Designing a minibinder against glutathione gamma-glutamylcysteinyltransferase

The target is glutathione gamma-glutamylcysteinyltransferase from Eleutherozoa, possibly a single domain of it.

Target sequence: MAVERVRDKIPLISPEGQRMLGEASAKQTLLLRLFKEQENNTFCGIHSSALIMSAKCLGQKYPDPSEQAKCTLDEAPYTEGNMFSFEETKGALDFVSCDTQGATMDEIYGLLCAHAFTVQKVHVNVSTVKEFRTLASEALSHACSQKGVIVNYDEYDLGQDDFVHGHFSVLAAYHEITDRFLLLDTWFNTVDCWVNAEDLFRCMNTFDKDADKYRGFMIVG

Starting binder: QREGYRLEIPAVIDSRGDPRYDATDRLVLDPDGRVVAYARVRPGRSLTESQRRLLQQYFPDVP

Folding the sequences together gives this model.
């Protein structure tokens, strides 16, 4: 009956969270600079997609780390607000449906594919924490060509909100010593935090009745 | 310049459990009635520079 909510999270803004960011070799510096919370309550998937798409696009445009360090939200080619200006988006998603019901992981997968991104979609009921850790940490490394990681999980179970369940956010780093991923939480007024891989996996291993499928993660690459 | 485009500011009441009556949406609709741009102003906030710039692509006079 009662689901054990995750309590053991390290806020990014804390001294420990910042030290872990400095120690992490697998991190997405450009994504960290572009990140902001979502605008529409039901657009967490669209917002997560726009962040990853923009980070990949700008990373290709500005391969020099010094130029990436100067990027701001004004330079993002994809945003939550402009996503429906693209014909690819209009072909993959319905604005009214997203505005009233949100989007499932399958629908967000379709969105990314419509924009010609390569995407590996994993529903975690047929996966393992070891597979998640391996795929996600490899994607977040510099050597993986700025691959993005989108997670679909239960926000309540992760202890990030008392009312929201199905949710999408992005991962920006992996800290091997503690086995924690840096979650940049798209929900309003939440704390970005380092979350243990097993805890996050458990929150992804939840059933989404709107999709008739378990949640999981996507590697955008 | 944007023949047939409309800027709408609907009243938003989320009957599905989220009170959004304080929020103000900006919707840009194309001539076919499809949304092509969107910005939400949350309670106590104003349009950000990036939101304003997005809307001004369609309606230059948006303050």
């Amino acid at each position: 009956m009662a689901v054990e909510r995750v309590r053991d999270k390290i806020p990014l803004i804390s001294p420990e969270g910042q030290r872990m960011l400095g120690e992490a070799s697998a991190k997405q510096t450009l994504l960290l600079r572009l990140f902001k919370e979502q605008e529409n309550n039901t657009f967490c998937g669209i917002h997560s997609s726009a962040l990853i798409m923009s980070a990949k696009c700008l990373g290709q445009k500005y391969p020099d780390p010094s130029e990436q360090a100067k990027c701001t939200l004004d330079e993002a080619p994809y945003t939550e607000g402009n996503m429906f200006s693209f014909e690819e988006t209009k072909g993959a998603l319905d604005f009214v449906s997203c505005d009233t019901q949100g989007a499932t992981m399958d629908e967000i997968y379709g969105l990314l594919c419509a924009h010609a991104f390569t995407v590996q979609k994993v529903h975690v009921n047929v996966s393992t924490v070891k597979e998640f850790r391996t795929l996600a940490s490899e994607a977040l490394s510099h050597a993986c060509s700025q691959k993005g990681v989108i997670v679909n999980y239960d926000e309540y179970d992760l202890g990030q909100d008392d009312f929201v369940h199905g949710h999408f956010s992005v991962l920006a780093a992996y800290h091997e010593i503690t086995d924690r991923f840096l979650l940049l939480d798209t929900w309003f007024n939440t704390v970005d935090c380092w979350v243990n891989a097993e805890d996050l996996f458990r929150c992804m291993n939840t059933f989404d009745k709107d999709a008739d499928k378990y949640r999981g993660f996507m590697i955008v690459g | 310049q944007r023949e047939g485009y409309r800027l709408e500011i609907p009243a938003v009441i989320d009957s599905r459990g989220d009170p959004r009556y304080d929020a103000t949406d900006r919707l840009v609709l194309d001539p076919d009635g499809r949304v092509v741009a969107y910005a939400r102003v949350r309670p106590g906030r104003s349009l950000t520079e990036s939101q304003r710039r997005l809307l001004q692509q369609y309606f230059p006079d948006v303050p």

All structures and binding effects described here are computed predictions, and none has been measured.

Problem. Binder Arg6, in the first strand, has no lasting contact with the target. How should the Arg6→Gln design rank in predicted binding against the running best, for now the starting binder?

Solution. Far below it, so Arg6 stays. The variant cannot be placed on the target with confidence, a result the contacts do not explain.

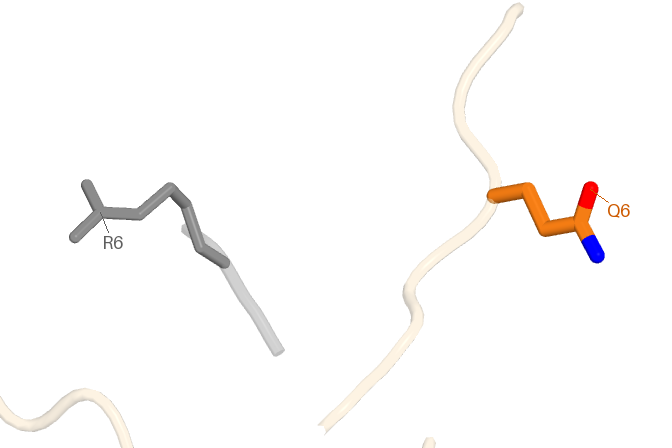
Arg6→Gln is laid onto the earlier pose, old side chain gray and new orange, with no target residue (blue in these close-ups) near enough to draw. The close-ups each come from a single predicted structure, whose polar contacts are dashed; the discussion ignores those that don't recur across predictions.

Problem. Binder Val35, in a loop, rests on target Phe95. Binder Val36, in the third strand, lies against target Ser85, and their backbones hydrogen-bond. With Val35→Gln and Val36→Met, would you expect a stronger or weaker binder?

Solution. Much weaker, by prediction, and both valines stay. No reliable pose emerges. Longer side chains may disturb a close fit, but this design cannot separate the two replacements.

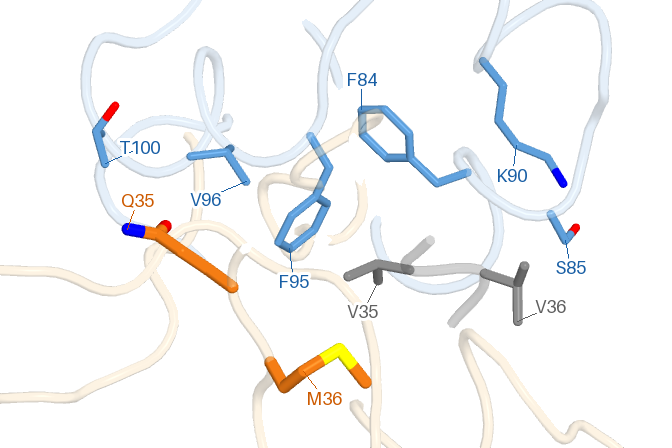
Val35→Gln and Val36→Met are overlaid on the earlier pose near target Phe84, Ser85, Lys90 and Phe95.

Problem. If Val35→Met alone went into the binder, changing the residue against target Phe95, would the modelled complex be more or less stable?

Solution. Far less stable, with an uncertain pose, so Val35 is kept. Methionine is also hydrophobic, which suggests that valine's compact shape matters here.

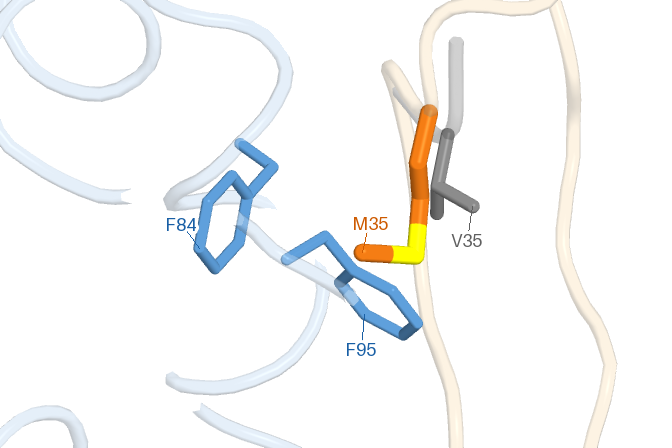
Val35→Met is overlaid on the earlier pose beside target Phe84 and Phe95.

Problem. Binder Ala37, in the third strand, just grazes target Gly81. Does Ala37→Gln weaken predicted binding?

Solution. Yes, greatly, and the replacement is dropped. The binder's position becomes doubtful. This strand runs close to the target backbone, and glutamine may need more room than the site or the binder's own fold allows.

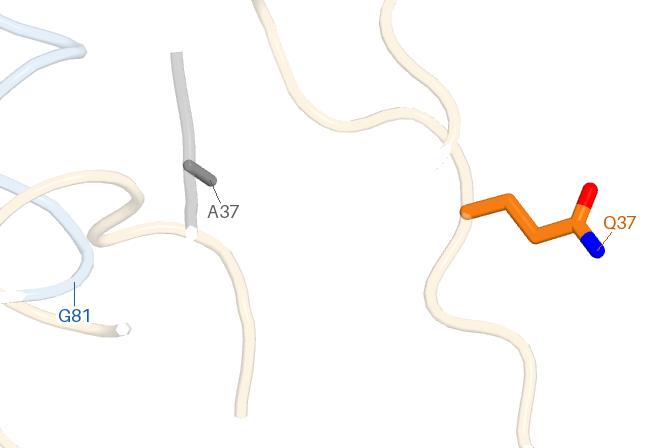
Ala37→Gln is overlaid on the earlier pose beside target Gly81.

Problem. Binder Ala39, on the same strand, lightly touches target Glu39. Is the binder predicted to be worse than the running best after Ala39→Arg?

Solution. Yes, far worse, so the alanine remains. No convincing complex forms in the model. An arginine near a glutamate could make a salt bridge, but its bulk may be too much for this position.

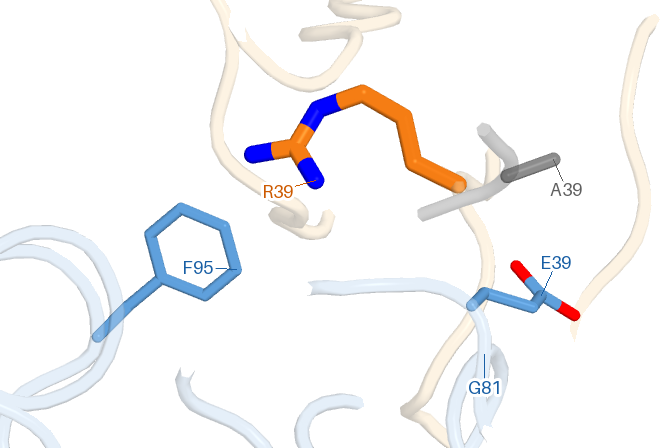
Ala39→Arg is overlaid on the earlier pose with target Glu39, Gly81 and Phe95.

Problem. Binder Arg20 sits in a loop and makes no steady target contact. Where should Arg20→Leu rank against the running best in predicted binding?

Solution. Far below, without a dependable pose, and Arg20 is retained. No lost contact accounts for this, though the loop's shape or the binder's charge could be involved.

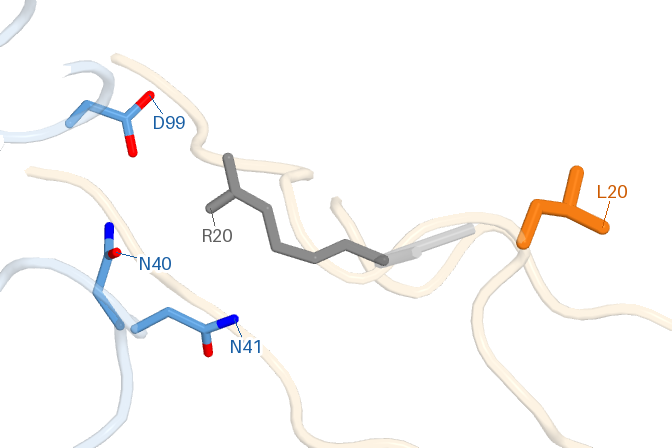
Arg20→Leu is overlaid on the earlier pose near target Asn40, Asn41 and Asp99.

Problem. Binder Arg42, in the loop after the third strand, hydrogen-bonds to target Asn41 and leans on target Phe188. Would you expect Arg42→Gln to give a stronger or weaker binder?

Solution. Stronger, in the prediction, and this design becomes the running best. Gln42 gives up both contacts and hydrogen-bonds to the backbone of target Glu39. That bond may help fasten the end of the strand.

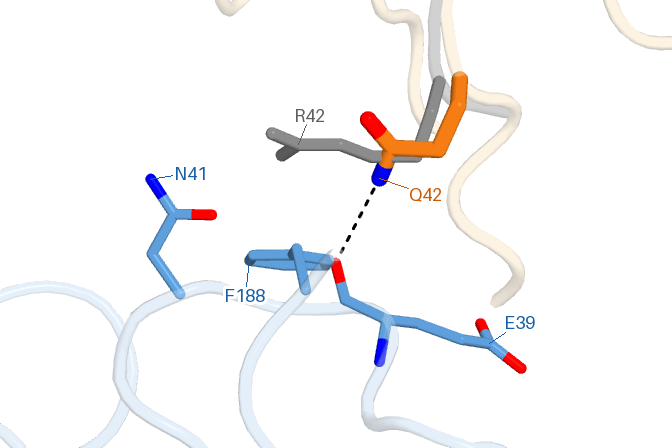
Arg42→Gln is shown with target Glu39, Asn41 and Phe188.

Problem. Binder Gln56, in the helix, has no persistent contact with the target. With Gln56→Arg, would the modelled complex be more or less stable?

Solution. About equally stable, so the running best keeps Gln56. The arginine finds no steady partner either. Elsewhere, binder Tyr38 loses its packing and hydrogen bond with target Glu80 and gains a hydrogen bond to target Asn40, apparently an even trade.

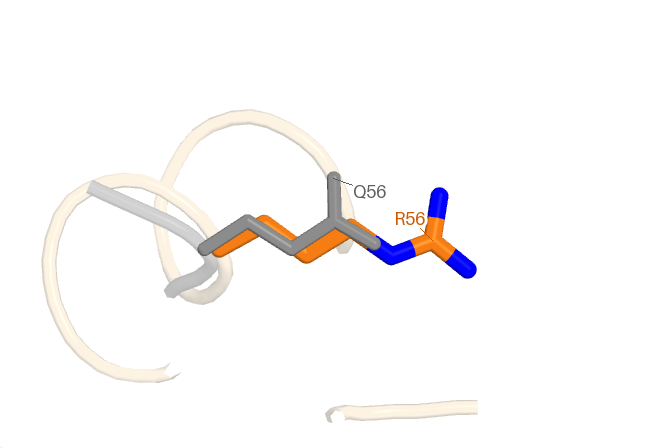
Gln56→Arg is shown, with no target residue close enough to draw.

Problem. In the running best, binder Leu27 in the second strand brushes target Phe95, and binder Ala39 brushes target Glu39. Do Leu27→Met and Ala39→Val together weaken predicted binding?

Solution. Yes, by a wide margin, and neither is kept. The pose is unreliable. Both designs that enlarge binder Ala39 have fared badly, which fits a shortage of space there, but the methionine could also be responsible.

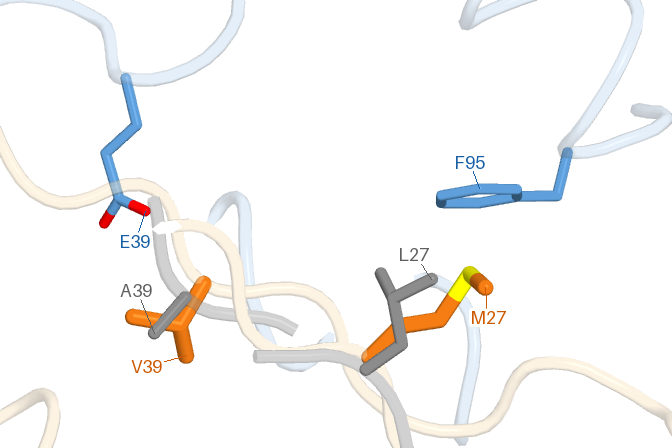
Leu27→Met and Ala39→Val are overlaid on the earlier pose with target Glu39 and Phe95.

Problem. Binder Arg34, in a loop, has glancing contacts with target Glu87 and Lys90. Binder Arg40, in the third strand, lies against target Glu39 and Asn40, makes a backbone hydrogen bond to that glutamate and forms a salt bridge with target Asp99. Is the binder predicted to be worse after Arg34→Lys and Arg40→Met?

Solution. Yes, much worse, and both arginines stay. The model settles on no trustworthy arrangement. Lysine preserves a positive charge while methionine cannot form the salt bridge, so Arg40→Met is the likelier cause, though it is not tested alone.

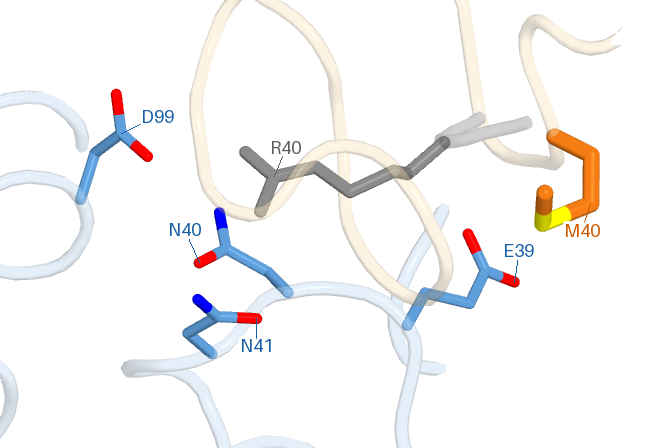
Arg40→Met is overlaid on the earlier pose with target Glu39, Asn40, Asn41 and Asp99.

Problem. Binder Leu27 only skims target Phe95. How should Leu27→Ser rank against the running best in predicted binding?

Solution. Far below, with the placement in doubt, so Leu27 remains. So light a contact hardly explains so large a loss. Leucine's size and shape may support the binder's own packing, which a small polar serine would do poorly.

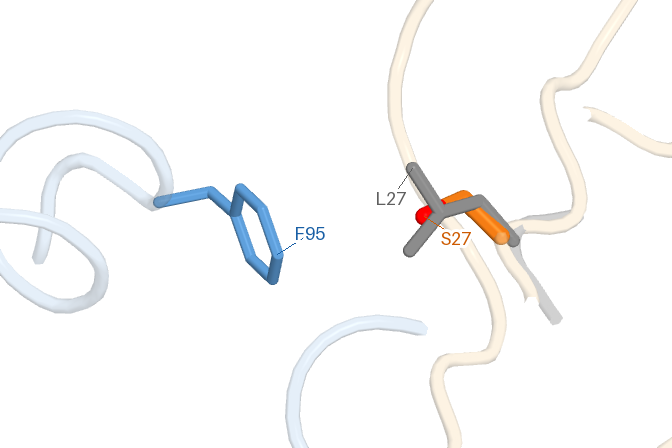
Leu27→Ser is shown beside target Phe95.

Problem. Binder Val36 sits against target Ser85 and pairs with its backbone, while binder Leu54, in the helix, covers target Gly81 and Asn82. Would you expect Val36→Asp with Leu54→Met to bind more strongly or more weakly?

Solution. Far more weakly, by prediction, and both are discarded. No credible pose is found. Aspartate suits a strand less well than valine and is costly to bury, but the helix replacement may share the blame.

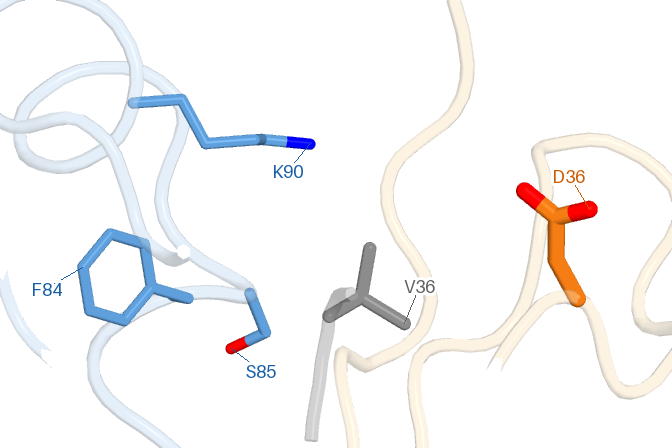
Val36→Asp is overlaid on the earlier pose with target Phe84, Ser85 and Lys90.

Problem. Binder Ser15, in a loop, has no regular contact with the target. If Ser15→Arg went in, would the modelled complex be more or less stable?

Solution. More stable, and this becomes the running best, carrying Arg15 and Gln42. The arginine just reaches target Thr100, too faint a contact to explain the gain. Added positive charge near target Asp99 may help, although no salt bridge from Arg15 appears.

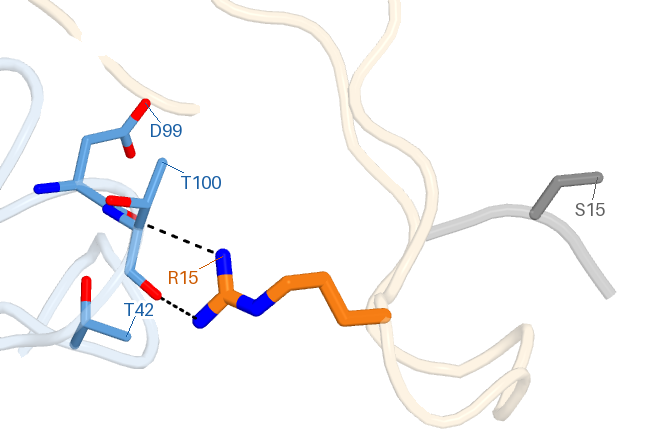
Ser15→Arg is shown with target Thr42, Asp99 and Thr100, the old binder laid onto the new pose.

Problem. Binder Val35 still nestles against target Phe95. Does Val35→Leu weaken predicted binding?

Solution. Yes, severely, and the valine stays. Again the pose is uncertain. Leucine adds just one carbon, yet fares badly like the other longer side chains tried here, suggesting a need for valine's short, branched shape.

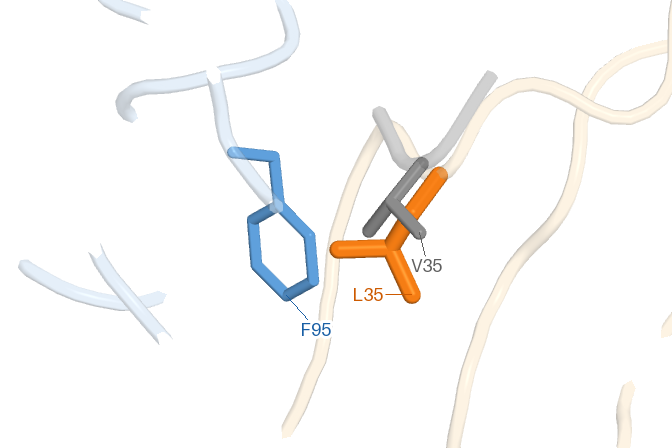
Val35→Leu is shown beside target Phe95.

Problem. In the running best, binder Tyr21 sits in a loop against target Trp187 and Phe188. Is the binder predicted to be worse after Tyr21→His?

Solution. Yes, far worse, so Tyr21 is kept. The variant has no well-defined place on the target. Histidine's smaller, more polar ring probably covers this aromatic patch less well.

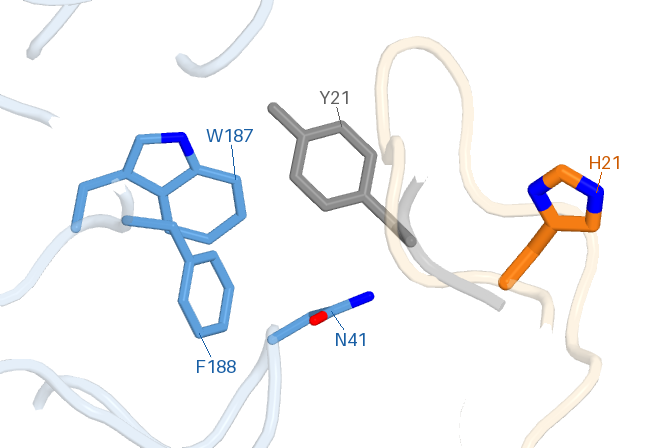
Tyr21→His is shown with target Asn41, Trp187 and Phe188.

Problem. Binder Pro10, in the first strand, has no steady target partner, and binder Gln42 hydrogen-bonds to the backbone of target Glu39. How should a design with Pro10→Lys and Gln42→Arg rank against the running best in predicted binding?

Solution. Above it, and both are carried forward. Lys10 forms a salt bridge with target Asp99. Arg42 keeps the bond to the Glu39 backbone, which it lacked at the start, and regains its hydrogen bond to target Asn41 and its packing on target Phe188. Either replacement could supply the gain. Since glutamine beat arginine earlier, the better residue at position 42 may depend on its surroundings.

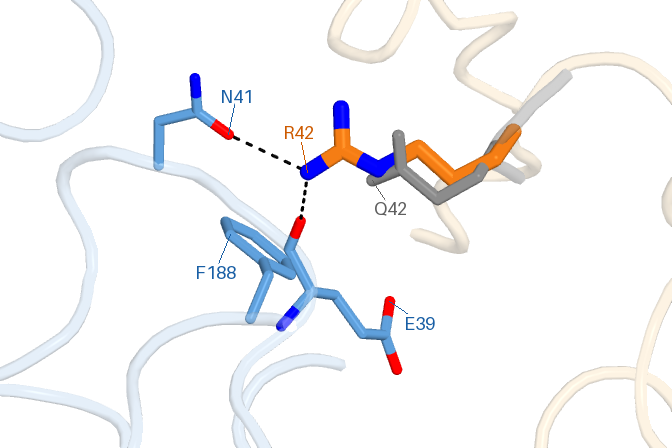
Gln42→Arg is shown with target Glu39, Asn41 and Phe188.

That design is the best overall. It differs from the start only by Pro10→Lys and Ser15→Arg, yet is predicted to bind far better, with a confidently modelled interface.

Final binder: QREGYRLEIKAVIDRRGDPRYDATDRLVLDPDGRVVAYARVRPGRSLTESQRRLLQQYFPDVP

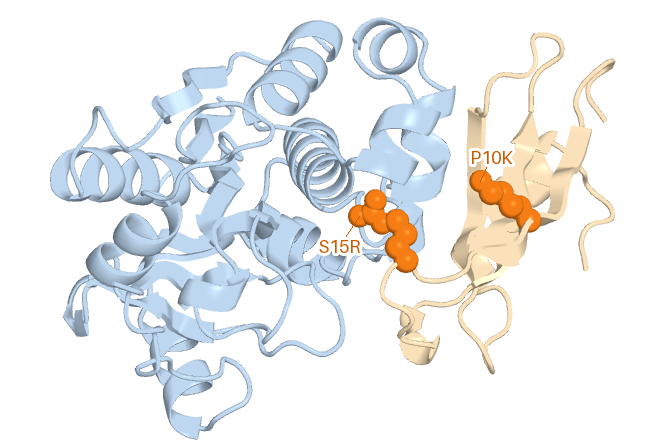
The whole final complex has the target in pale blue, the binder in pale orange and the side chains that differ from the start as orange spheres.

The predictions favor a binder whose third strand lies close along the target. Binder Val36 and Tyr38 hydrogen-bond to the backbones of target Ser85 and Gly81. The tyrosine also lies against target Asn40, Phe43, Glu80 and Phe95 and hydrogen-bonds to Glu80. Around this core, the favored binder has a compact valine at 35 against target Phe95, alanines at 37 and 39, leucine at 27, and tyrosine at 21 over target Trp187 and Phe188.

Positive charge appears to suit the area around target Asp99, which pairs with binder Lys10 and Arg40 despite the like charge of binder Asp25 nearby. Arginine is also favored at binder position 15, and position 42 does well when it hydrogen-bonds to the backbone of target Glu39. From the binder's helix, Gln51 hydrogen-bonds to target Glu39, Arg53 pairs with target Asp74, and Leu54 covers target Gly81 and Asn82, though none of these is tested alone.

The predictions argue against enlarging binder positions 35, 37 and 39, against smaller polar residues at 21 and 27, and, less certainly, against replacing Val36 or Arg40. They also favor keeping binder Arg6 and Arg20, even though neither holds a steady contact with the target.